Client: How does a nanobody grip a site where exposed hydrophobic side chains on a helix sit among charged and polar ones? The target is UDP-glucose 4-epimerase from Burkholderiaceae.

Target sequence: MALSGKVNDGDWSVAAVTHQVPGGFDCSIQISHPTPDGVFAHEFRHSSIFPNEREAVLAGLREGMVWVQLKMSKTLSM

Starting nanobody: EVQLVESGGGLVQPGGSLTLSCAASGFTFSDYLMAWYRQAPGKKRELVAGVLAGRGTVYMDSVKGRFTISRDNAKNSVYLQMNSLRAEDTAVYYCAAMQQDGGQVLVKYWGQGTLVTVSS

Predicted complex (target, then binder):
């Protein structure tokens, strides 16, 4: 049974789903955003392996939220 | 002390390719998201591409499919492979080390920049 989590930032949705792997758990990160033609979707795998599912899902959600923040240019630049 | 040192910039013809490199020291590289920014004369510095600690990648739309960001945590390095270069890609390219803070992603360290000129 996989652990999952989801958060939203405006119209962006970030989900993470854990997988049991050698050495612990990693996660898949799923990002989506509604568009006029349907739904933009992007998925990638977190490169780190965590000792438990809770750490994996929280890391995945953080990674996905950072992805969204960069994509939307929310970074303060100098 | 923290250092980000870019290299690989130069003059290239339209349609050509360049690989930018950024060597990092003085911080725990694997904990940071790394990015390339660029600044053309008279324009604001803008995000080009980012590679997250978990290796997710982000690209500005105008470079997607032409540029590839990657990182090598064993070498404390981040790279930008730039293909199919266009005149509008001419800019100083900066390596940036970034962390999330308070719901924003902030640049904590900047490199010195490396100039890329795309001209015939």
């Amino acid at each position: 049974m996989a652990l999952s989590g989801k958060v939203n930032d405006g119209d962006w949705s970030v989900a993470a789903v854990t997988h049991q792997v050698p050495g612990g758990f990693d996660c898949s990160i799923q990002i989506s955003h509604p568009t006029p033609d349907g739904v933009f979707a992007h998925e990638f795998r977190h490169s780190s392996i965590f000792p438990n599912e809770r750490e994996a899902v929280l890391a995945g959600l953080r990674e996905g939220m950072v992805w969204v923040q960069l994509k939307m240019s929310k970074t303060l630049s100098m | 002390e923290v250092q980000l040192v870019e290299s690989g910039g130069g003059l290239v013809q339209p349609g050509g390719s360049l690989t930018l490199s950024c060597a990092a020291s003085g911080f725990t590289f694997s904990d940071y998201l790394m990015a390339w920014y660029r600044q053309a004369p008279g324009k604001k510095r803008e995000l080009v591409a980012g590679v997250l600690a978990g290796r997710g990648t982000v690209y500005m739309d105008s470079v997607k499919g032409r540029f590839t960001i990657s990182r090598d945590n064993a070498k404390n390095s981040v790279y930008l492979q730039m293909n199919s270069l266009r005149a509008e890609d001419t800019a100083v390219y900066y390596c940036a080390a970034m962390q999330q803070d308070g719901g924003q992603v902030l640049v904590k360290y900047w490199g010195q920049g490396t100039l890329v000129t795309v001209s015939s």

Consultant: It has to cover the greasy surface while giving partners to any polar groups it shields from water. Here the target helix presents Val66, Trp67 and Leu70 among Glu63, Gln69 and Lys71. All the structures and binding effects we discuss, however believable, are computed and not measured. Numbering is sequential along each chain. Every replacement is in the binder, and each mutant is compared with the parent, the best design up to that point.

Client: Gly56 in CDR2 makes a backbone hydrogen bond to target Glu63. What does Gly56→Ala do?

Consultant: Predicted binding is essentially unchanged, so the parent stays. Alanine keeps the bond and rests against target Phe44 and Glu63, while binder Leu33 loses contact with target Val66. The gain and loss may cancel.

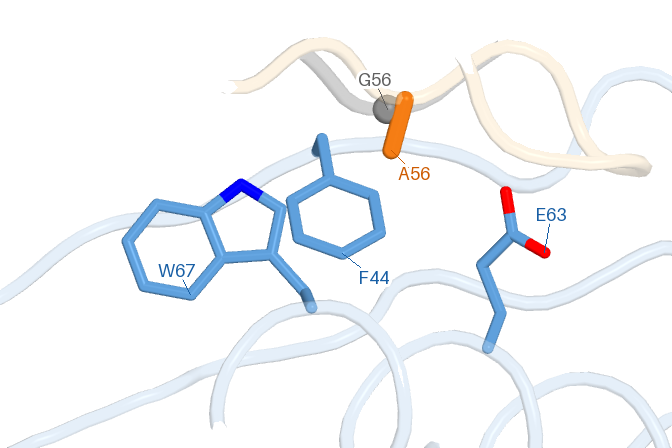
Gly56→Ala beside target Phe44, Glu63 and Trp67, with the old residue in gray, the new in orange and the target in blue. Only one of the repeated predictions is pictured each time, with dashes for its possible hydrogen bonds; the text goes by what most predictions agree on, which may be fewer bonds.

Client: What about Val105→Pro in CDR3, where valine lies against target Gln69 and Leu70?

Consultant: The mutant is about level by the score and is not kept. Proline touches the same residues, and binder Leu47 gains a backbone hydrogen bond with target Lys74. That may offset the hydrogen bonds lost by binder Gly56 and Gln100 and the packing lost by binder Leu33.

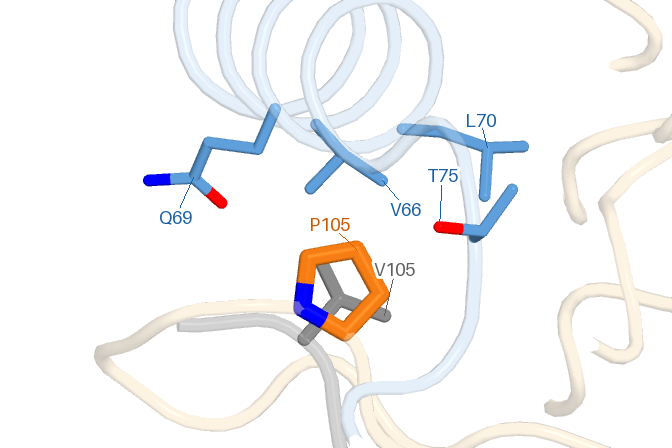
Val105→Pro with target Val66, Gln69, Leu70 and Thr75.

Client: Leu52 in CDR2 sits on target Glu63, Val66 and Trp67. How does Leu52→Phe fare?

Consultant: It underperforms badly in silico, and no reliable bound arrangement emerges. There are no new contacts to interpret, but a rigid aromatic ring may be too bulky for the space against the helix.

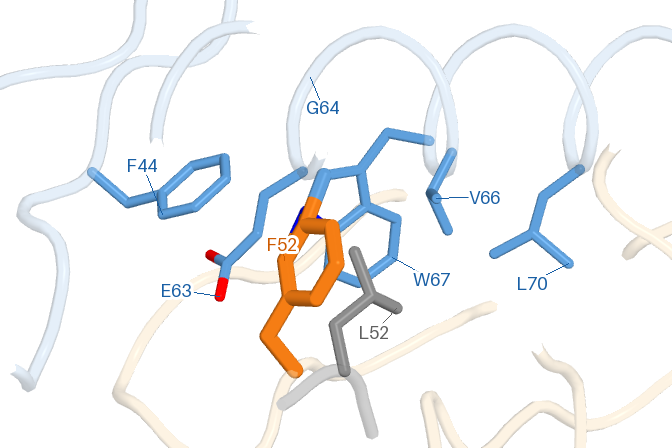
Leu52→Phe with target Phe44, Glu63, Val66, Trp67 and Leu70.

Client: Take Leu33→Thr/Val105→Leu. Leu33 in CDR1 contacts target Val66 and Leu70, and Val105 contacts target Gln69 and Leu70.

Consultant: Predicted affinity increases, and this mutant becomes the parent. Thr33 only grazes the old partners, while Leu105 reaches target Val66 as well as Gln69 and Leu70. The longer CDR3 side chain may take over hydrophobic surface that CDR1 gives up, though neither replacement can be credited alone.

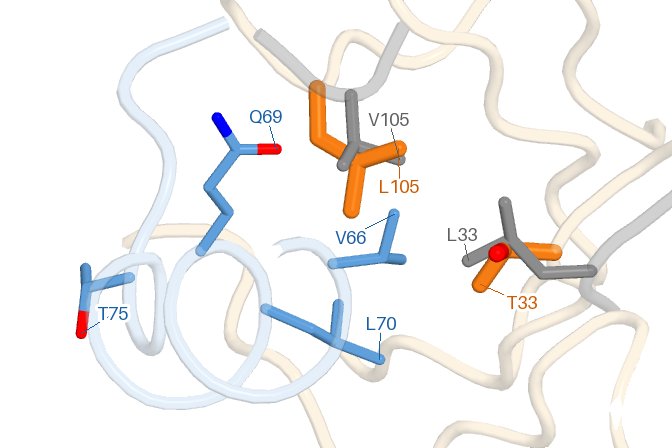
Leu33→Thr/Val105→Leu with target Val66, Gln69, Leu70 and Thr75.

Client: Ala53 in CDR2 just brushes target Ser47 and Glu63. What happens with Ala53→Ile?

Consultant: It is superior by the score, so Ile53 is carried forward. Isoleucine makes the same faint contacts, which leaves the gain unexplained. One possibility is that its branched side chain steadies the loop.

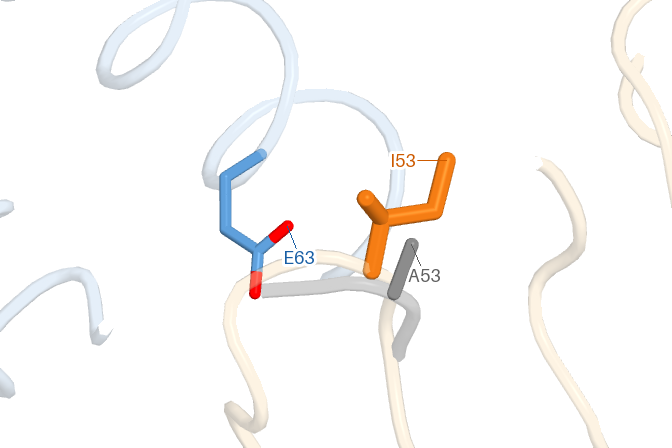
Ala53→Ile beside target Glu63.

Client: And Gly50→Arg/Gly103→Glu? Gly50 in CDR2 scarcely meets target Leu70, and the Gly103 backbone in CDR3 hydrogen-bonds to target Gln69.

Consultant: Predicted binding is greatly reduced, and the nanobody cannot be placed with confidence. Long charged side chains may find no room where the glycines sit, or may distort the loops. Either replacement could be responsible.

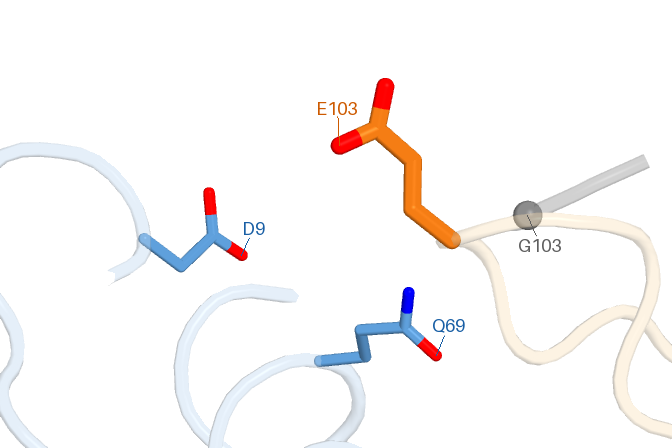
Gly103→Glu laid onto the parent's pose, with target Asp9 and Gln69.

Client: Gly54 in CDR2 hydrogen-bonds through its backbone to target Ser47 and Glu63, and Gly56 to that same glutamate. What comes of Gly54→Thr/Gly56→Phe?

Consultant: The modelled interface deteriorates sharply. Thr54 touches target His46 and bonds to Glu63, and Phe56 lies against target Phe44 and Trp67. However, position 54 no longer bonds to target Ser47, and binder Arg55 loses contact with it too. The added bulk probably shifts CDR2 off that target loop, and the new contacts do not seem to compensate.

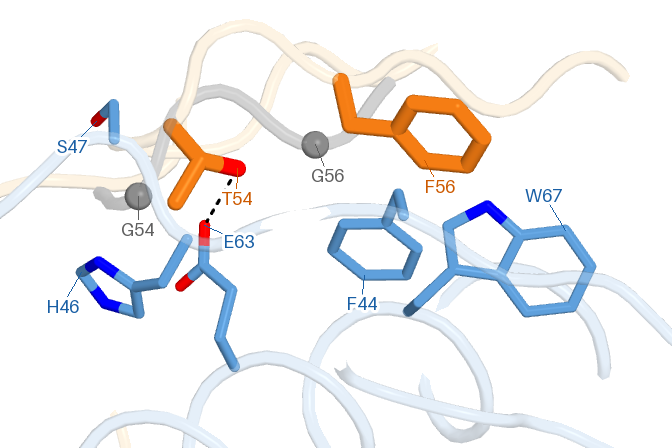
Gly54→Thr/Gly56→Phe with target Phe44, His46, Ser47, Glu63 and Trp67.

Client: Leu105 covers target Val66, Gln69 and Leu70. How does Leu105→Asp compare?

Consultant: Predicted affinity decreases. Of those partners aspartate retains only Val66, and binder Gln100 loses its hydrogen bond to target Gln69. A short, charged side chain probably covers this patch poorly and pays heavily for shedding water.

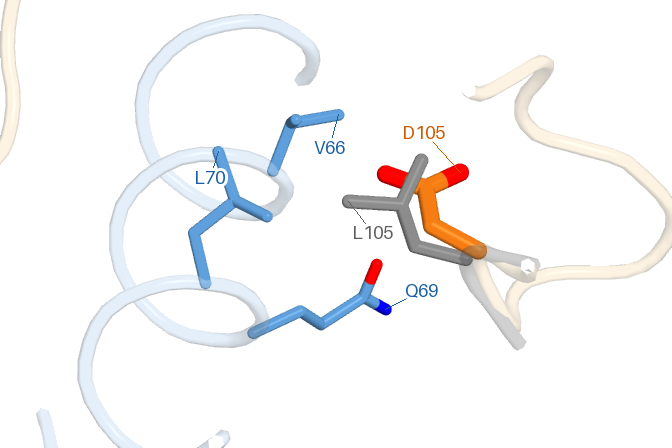
Leu105→Asp with target Val66, Gln69 and Leu70.

Client: What of Val58→Leu in CDR2? The valine rests on target Trp67, Leu70 and Lys71.

Consultant: The two perform about equally in silico, and valine stays. Leucine reaches the same residues, although the salt bridge from binder Asp61 to target Lys71 disappears. Either aliphatic side chain appears able to cover this part of the helix.

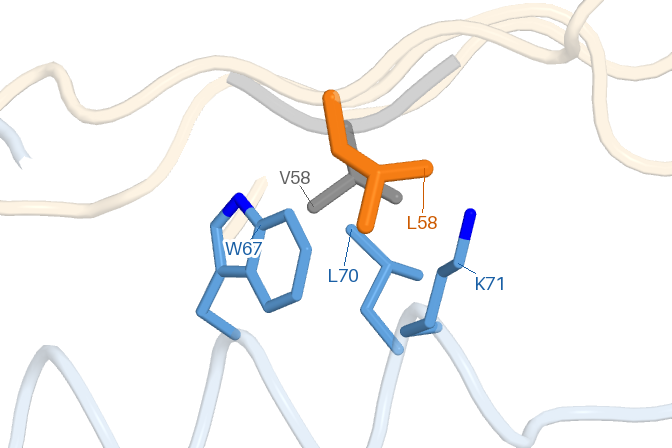
Val58→Leu with target Trp67, Leu70 and Lys71.

Client: Consider Leu52→Val/Arg55→Ile. Leu52 contacts target Glu63, Val66 and Trp67, while Arg55 leans on target Ser47 and makes a backbone hydrogen bond to Glu63.

Consultant: This mutant is far inferior by the score, with no dependable model of the complex. Valine may be too short to fill leucine's place, or isoleucine may strain the CDR2 turn. Their effects cannot be separated.

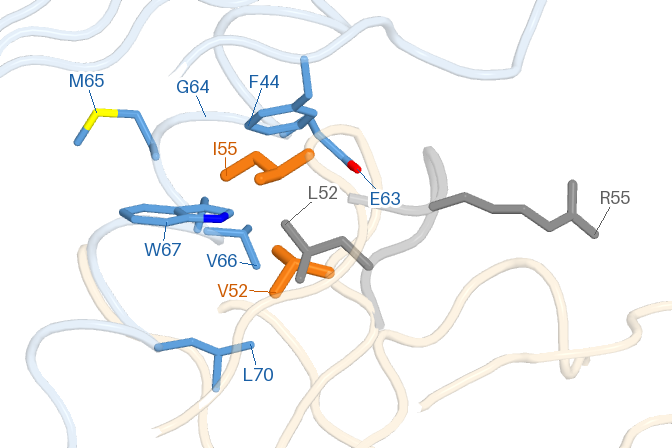
Leu52→Val/Arg55→Ile laid onto the parent's pose, with target Phe44, Glu63, Val66, Trp67 and Leu70.

Client: Ile53 has only glancing contact with target Ser47 and Glu63. What does Ile53→Val give?

Consultant: Predicted affinity hardly moves, so the parent keeps isoleucine. Valine touches those residues just as lightly. Both branch at the beta carbon, which fits an effect on loop shape without proving it.

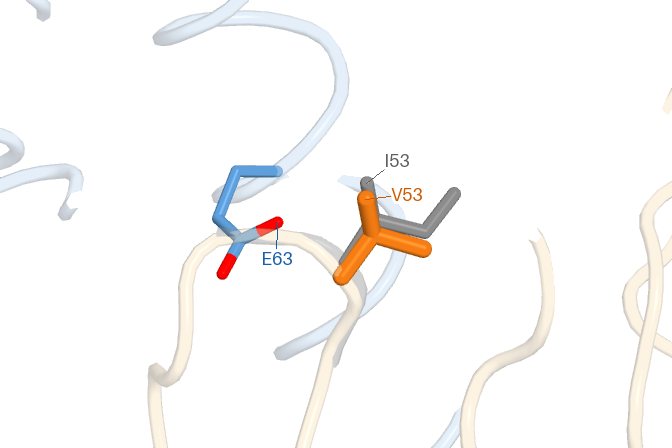
Ile53→Val beside target Glu63.

Client: How about Ile53→Arg/Gly54→Asn? Ile53 skims target Ser47 and Glu63, and the Gly54 backbone bonds to both.

Consultant: There is a large decrease in predicted affinity. Arg53 forms a salt bridge with target Glu63 but comes close to the like charge of target Arg62. Asn54 lies against target Phe44, His46 and Glu63 without glycine's hydrogen bonds, and binder Arg55 loses its hold on target Ser47 and Glu63. Repulsion may contribute, though both mutants that replace Gly54 lose the same bonds to the target loop, suggesting little room for a side chain there.

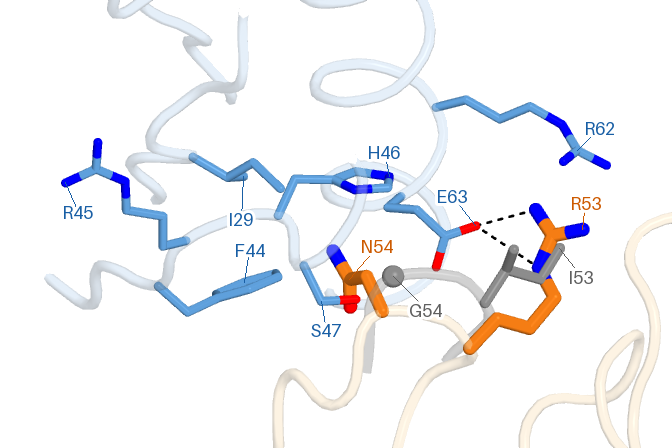
Ile53→Arg/Gly54→Asn with target Phe44, His46, Ser47, Arg62 and Glu63.

Client: Back at Leu105, which lies over target Val66, Gln69 and Leu70, what does Leu105→Gln do?

Consultant: It leaves predicted binding about unchanged, and leucine stays. Glutamine contacts target Val66 and Leu70 and hydrogen-bonds to Gln69, while binder Gln100 loses its own bond to that residue. Since that bond also disappears with proline at no evident cost, aspartate's problem is more likely its charge and lost coverage.

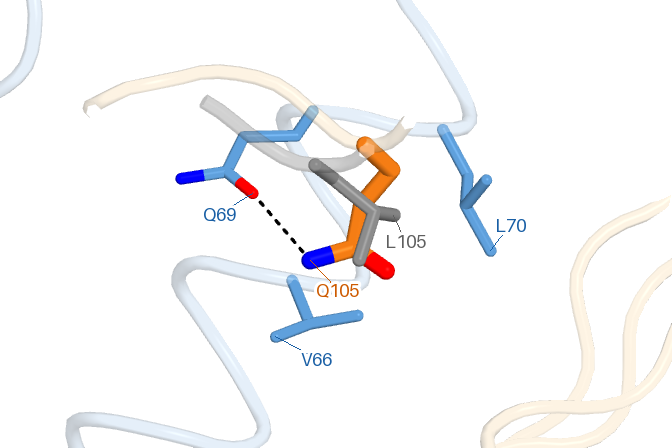
Leu105→Gln with target Val66, Gln69 and Leu70.

Client: In the present parent, the Gly56 backbone still bonds to target Glu63. How does Gly56→Ala fare here?

Consultant: It outperforms the parent in silico and takes its place. Alanine again keeps the bond and meets target Phe44 and Glu63. This time binder Thr33 gains contact with target Val66, and binder Leu52 with target Leu70, although binder Tyr37 and Arg45 lose contacts with target Leu76. The methyl group probably fills a small gap, with a benefit that depends on the surrounding sequence, since it is neutral in the starting design.

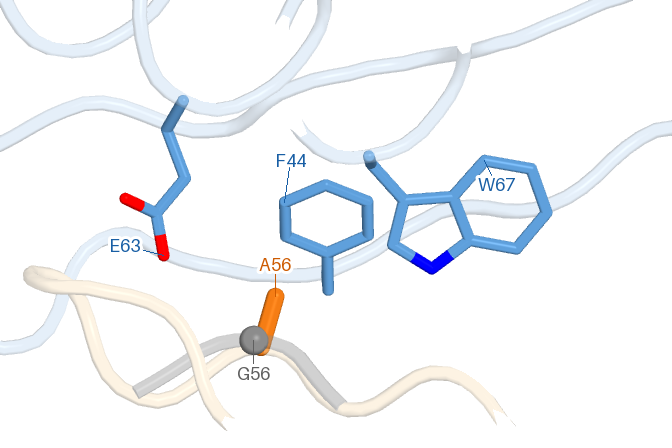
Gly56→Ala with target Phe44, Glu63 and Trp67.

Client: Leu52 now touches target Glu63, Val66, Trp67 and Leu70, and the Gly103 backbone bonds to target Gln69. What about Leu52→Phe/Gly103→Glu?

Consultant: By the score it is much inferior, and its placement on the target is uncertain. Phe52 alone does similar damage in the starting design, so it may suffice here. That leaves the effect of Glu103 unknown.

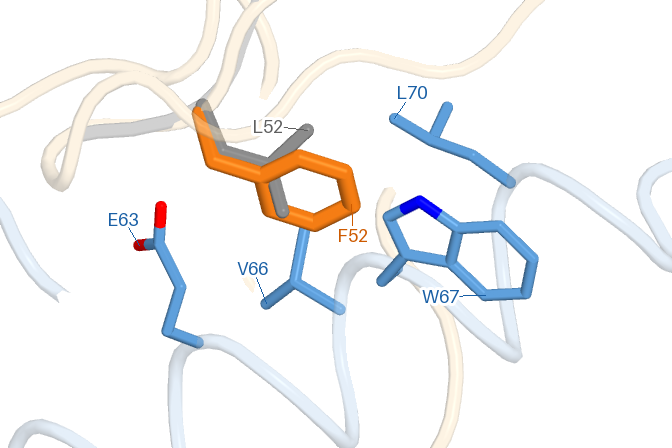
Leu52→Phe laid onto the parent's pose, with target Glu63, Val66, Trp67 and Leu70.

Client: And Leu52→Ser, starting from those same helix contacts?

Consultant: Predicted binding is strongly reduced. Serine hydrogen-bonds to target Glu63 but gives up leucine's packing, and binder Arg55 and Ala56 lose their backbone bonds to that glutamate. Leucine's size and shape seem both to cover the helix and to position the neighbouring turn.

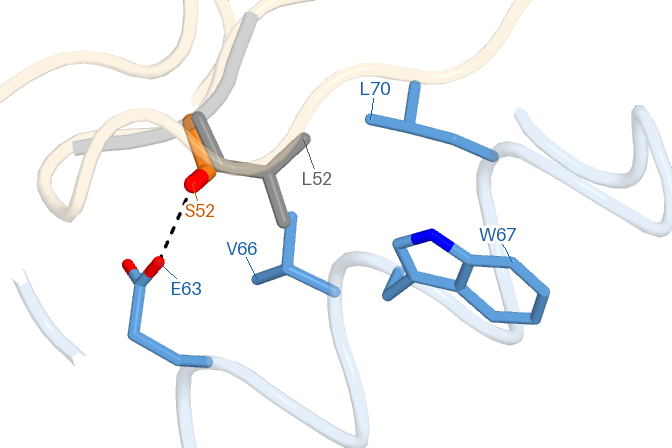
Leu52→Ser with target Glu63, Val66, Trp67 and Leu70.

Client: Ala56 touches target Phe44 and bonds to Glu63, while Gln100 in CDR3 touches target Val66 and bonds to Gln69. What results from Ala56→Phe/Gln100→Val?

Consultant: The modelled interface deteriorates greatly. Phe56 reaches target Ile29 as well as Phe44 and Glu63, but the backbone pairing of binder Gly54 with target Ser47 breaks, as does the bond from binder Arg55 to target Glu63. Val100 hardly reaches target Val66 and makes no bond to Gln69. The ring may displace CDR2, though the lost glutamine could matter too.

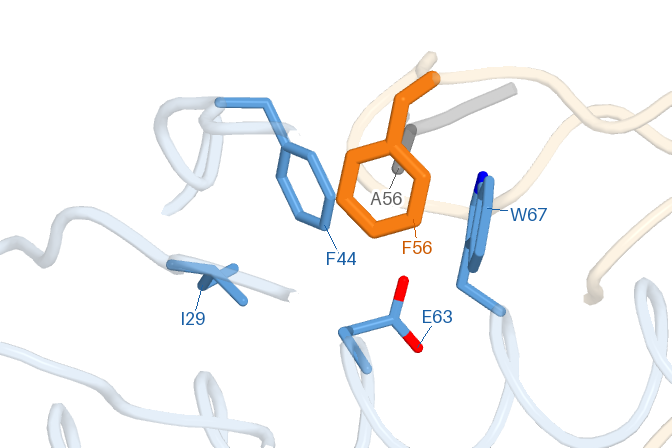
Ala56→Phe with target Ile29, Phe44, Glu63 and Trp67.

Client: Which design comes out best overall?

Consultant: The one carrying Leu33→Thr/Ala53→Ile/Gly56→Ala/Val105→Leu. It is far superior to the start by the score, and its interface is predicted with moderate confidence.

Its sequence: EVQLVESGGGLVQPGGSLTLSCAASGFTFSDYTMAWYRQAPGKKRELVAGVLIGRATVYMDSVKGRFTISRDNAKNSVYLQMNSLRAEDTAVYYCAAMQQDGGQLLVKYWGQGTLVTVSS

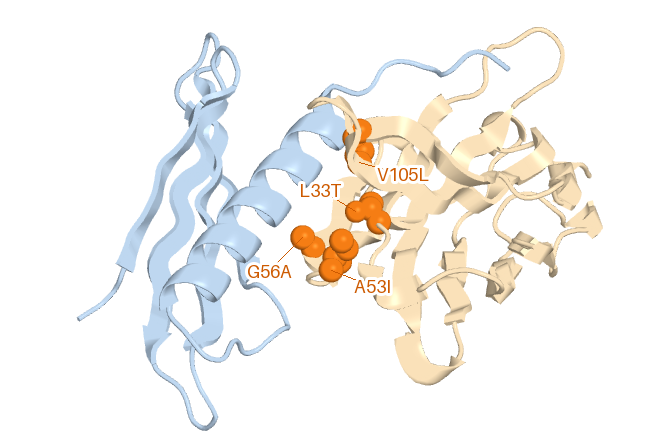
The final complex, with the target in pale blue, the binder in pale orange and side chains that differ from the start as orange spheres.

Client: So what does this target want from a binder?

Consultant: The predictions favor aliphatic cover over target Val66, Trp67 and Leu70. Binder Leu52 is central, supported by valine or leucine at 58 and by Leu47 and Met98. Binder position 105 suits an uncharged residue that reaches target Leu70, such as leucine or glutamine.

They also favor a compact CDR2 turn whose backbone bonds to target Ser47 and Glu63. In the binder, that means isoleucine or valine at 53, glycine at 54 and, alongside the other retained replacements, alanine at 56. At the rim, binder Gln100 and Gly103 bond to target Gln69, and binder Asp61 pairs with target Lys71, though the Gln100 bond and the salt bridge appear dispensable.

The predictions argue against phenylalanine or serine at binder position 52 and aspartate at 105. Side chains at 54, an aromatic ring at 56 and charges at 50 or 103 also look risky, but that evidence comes only from paired replacements.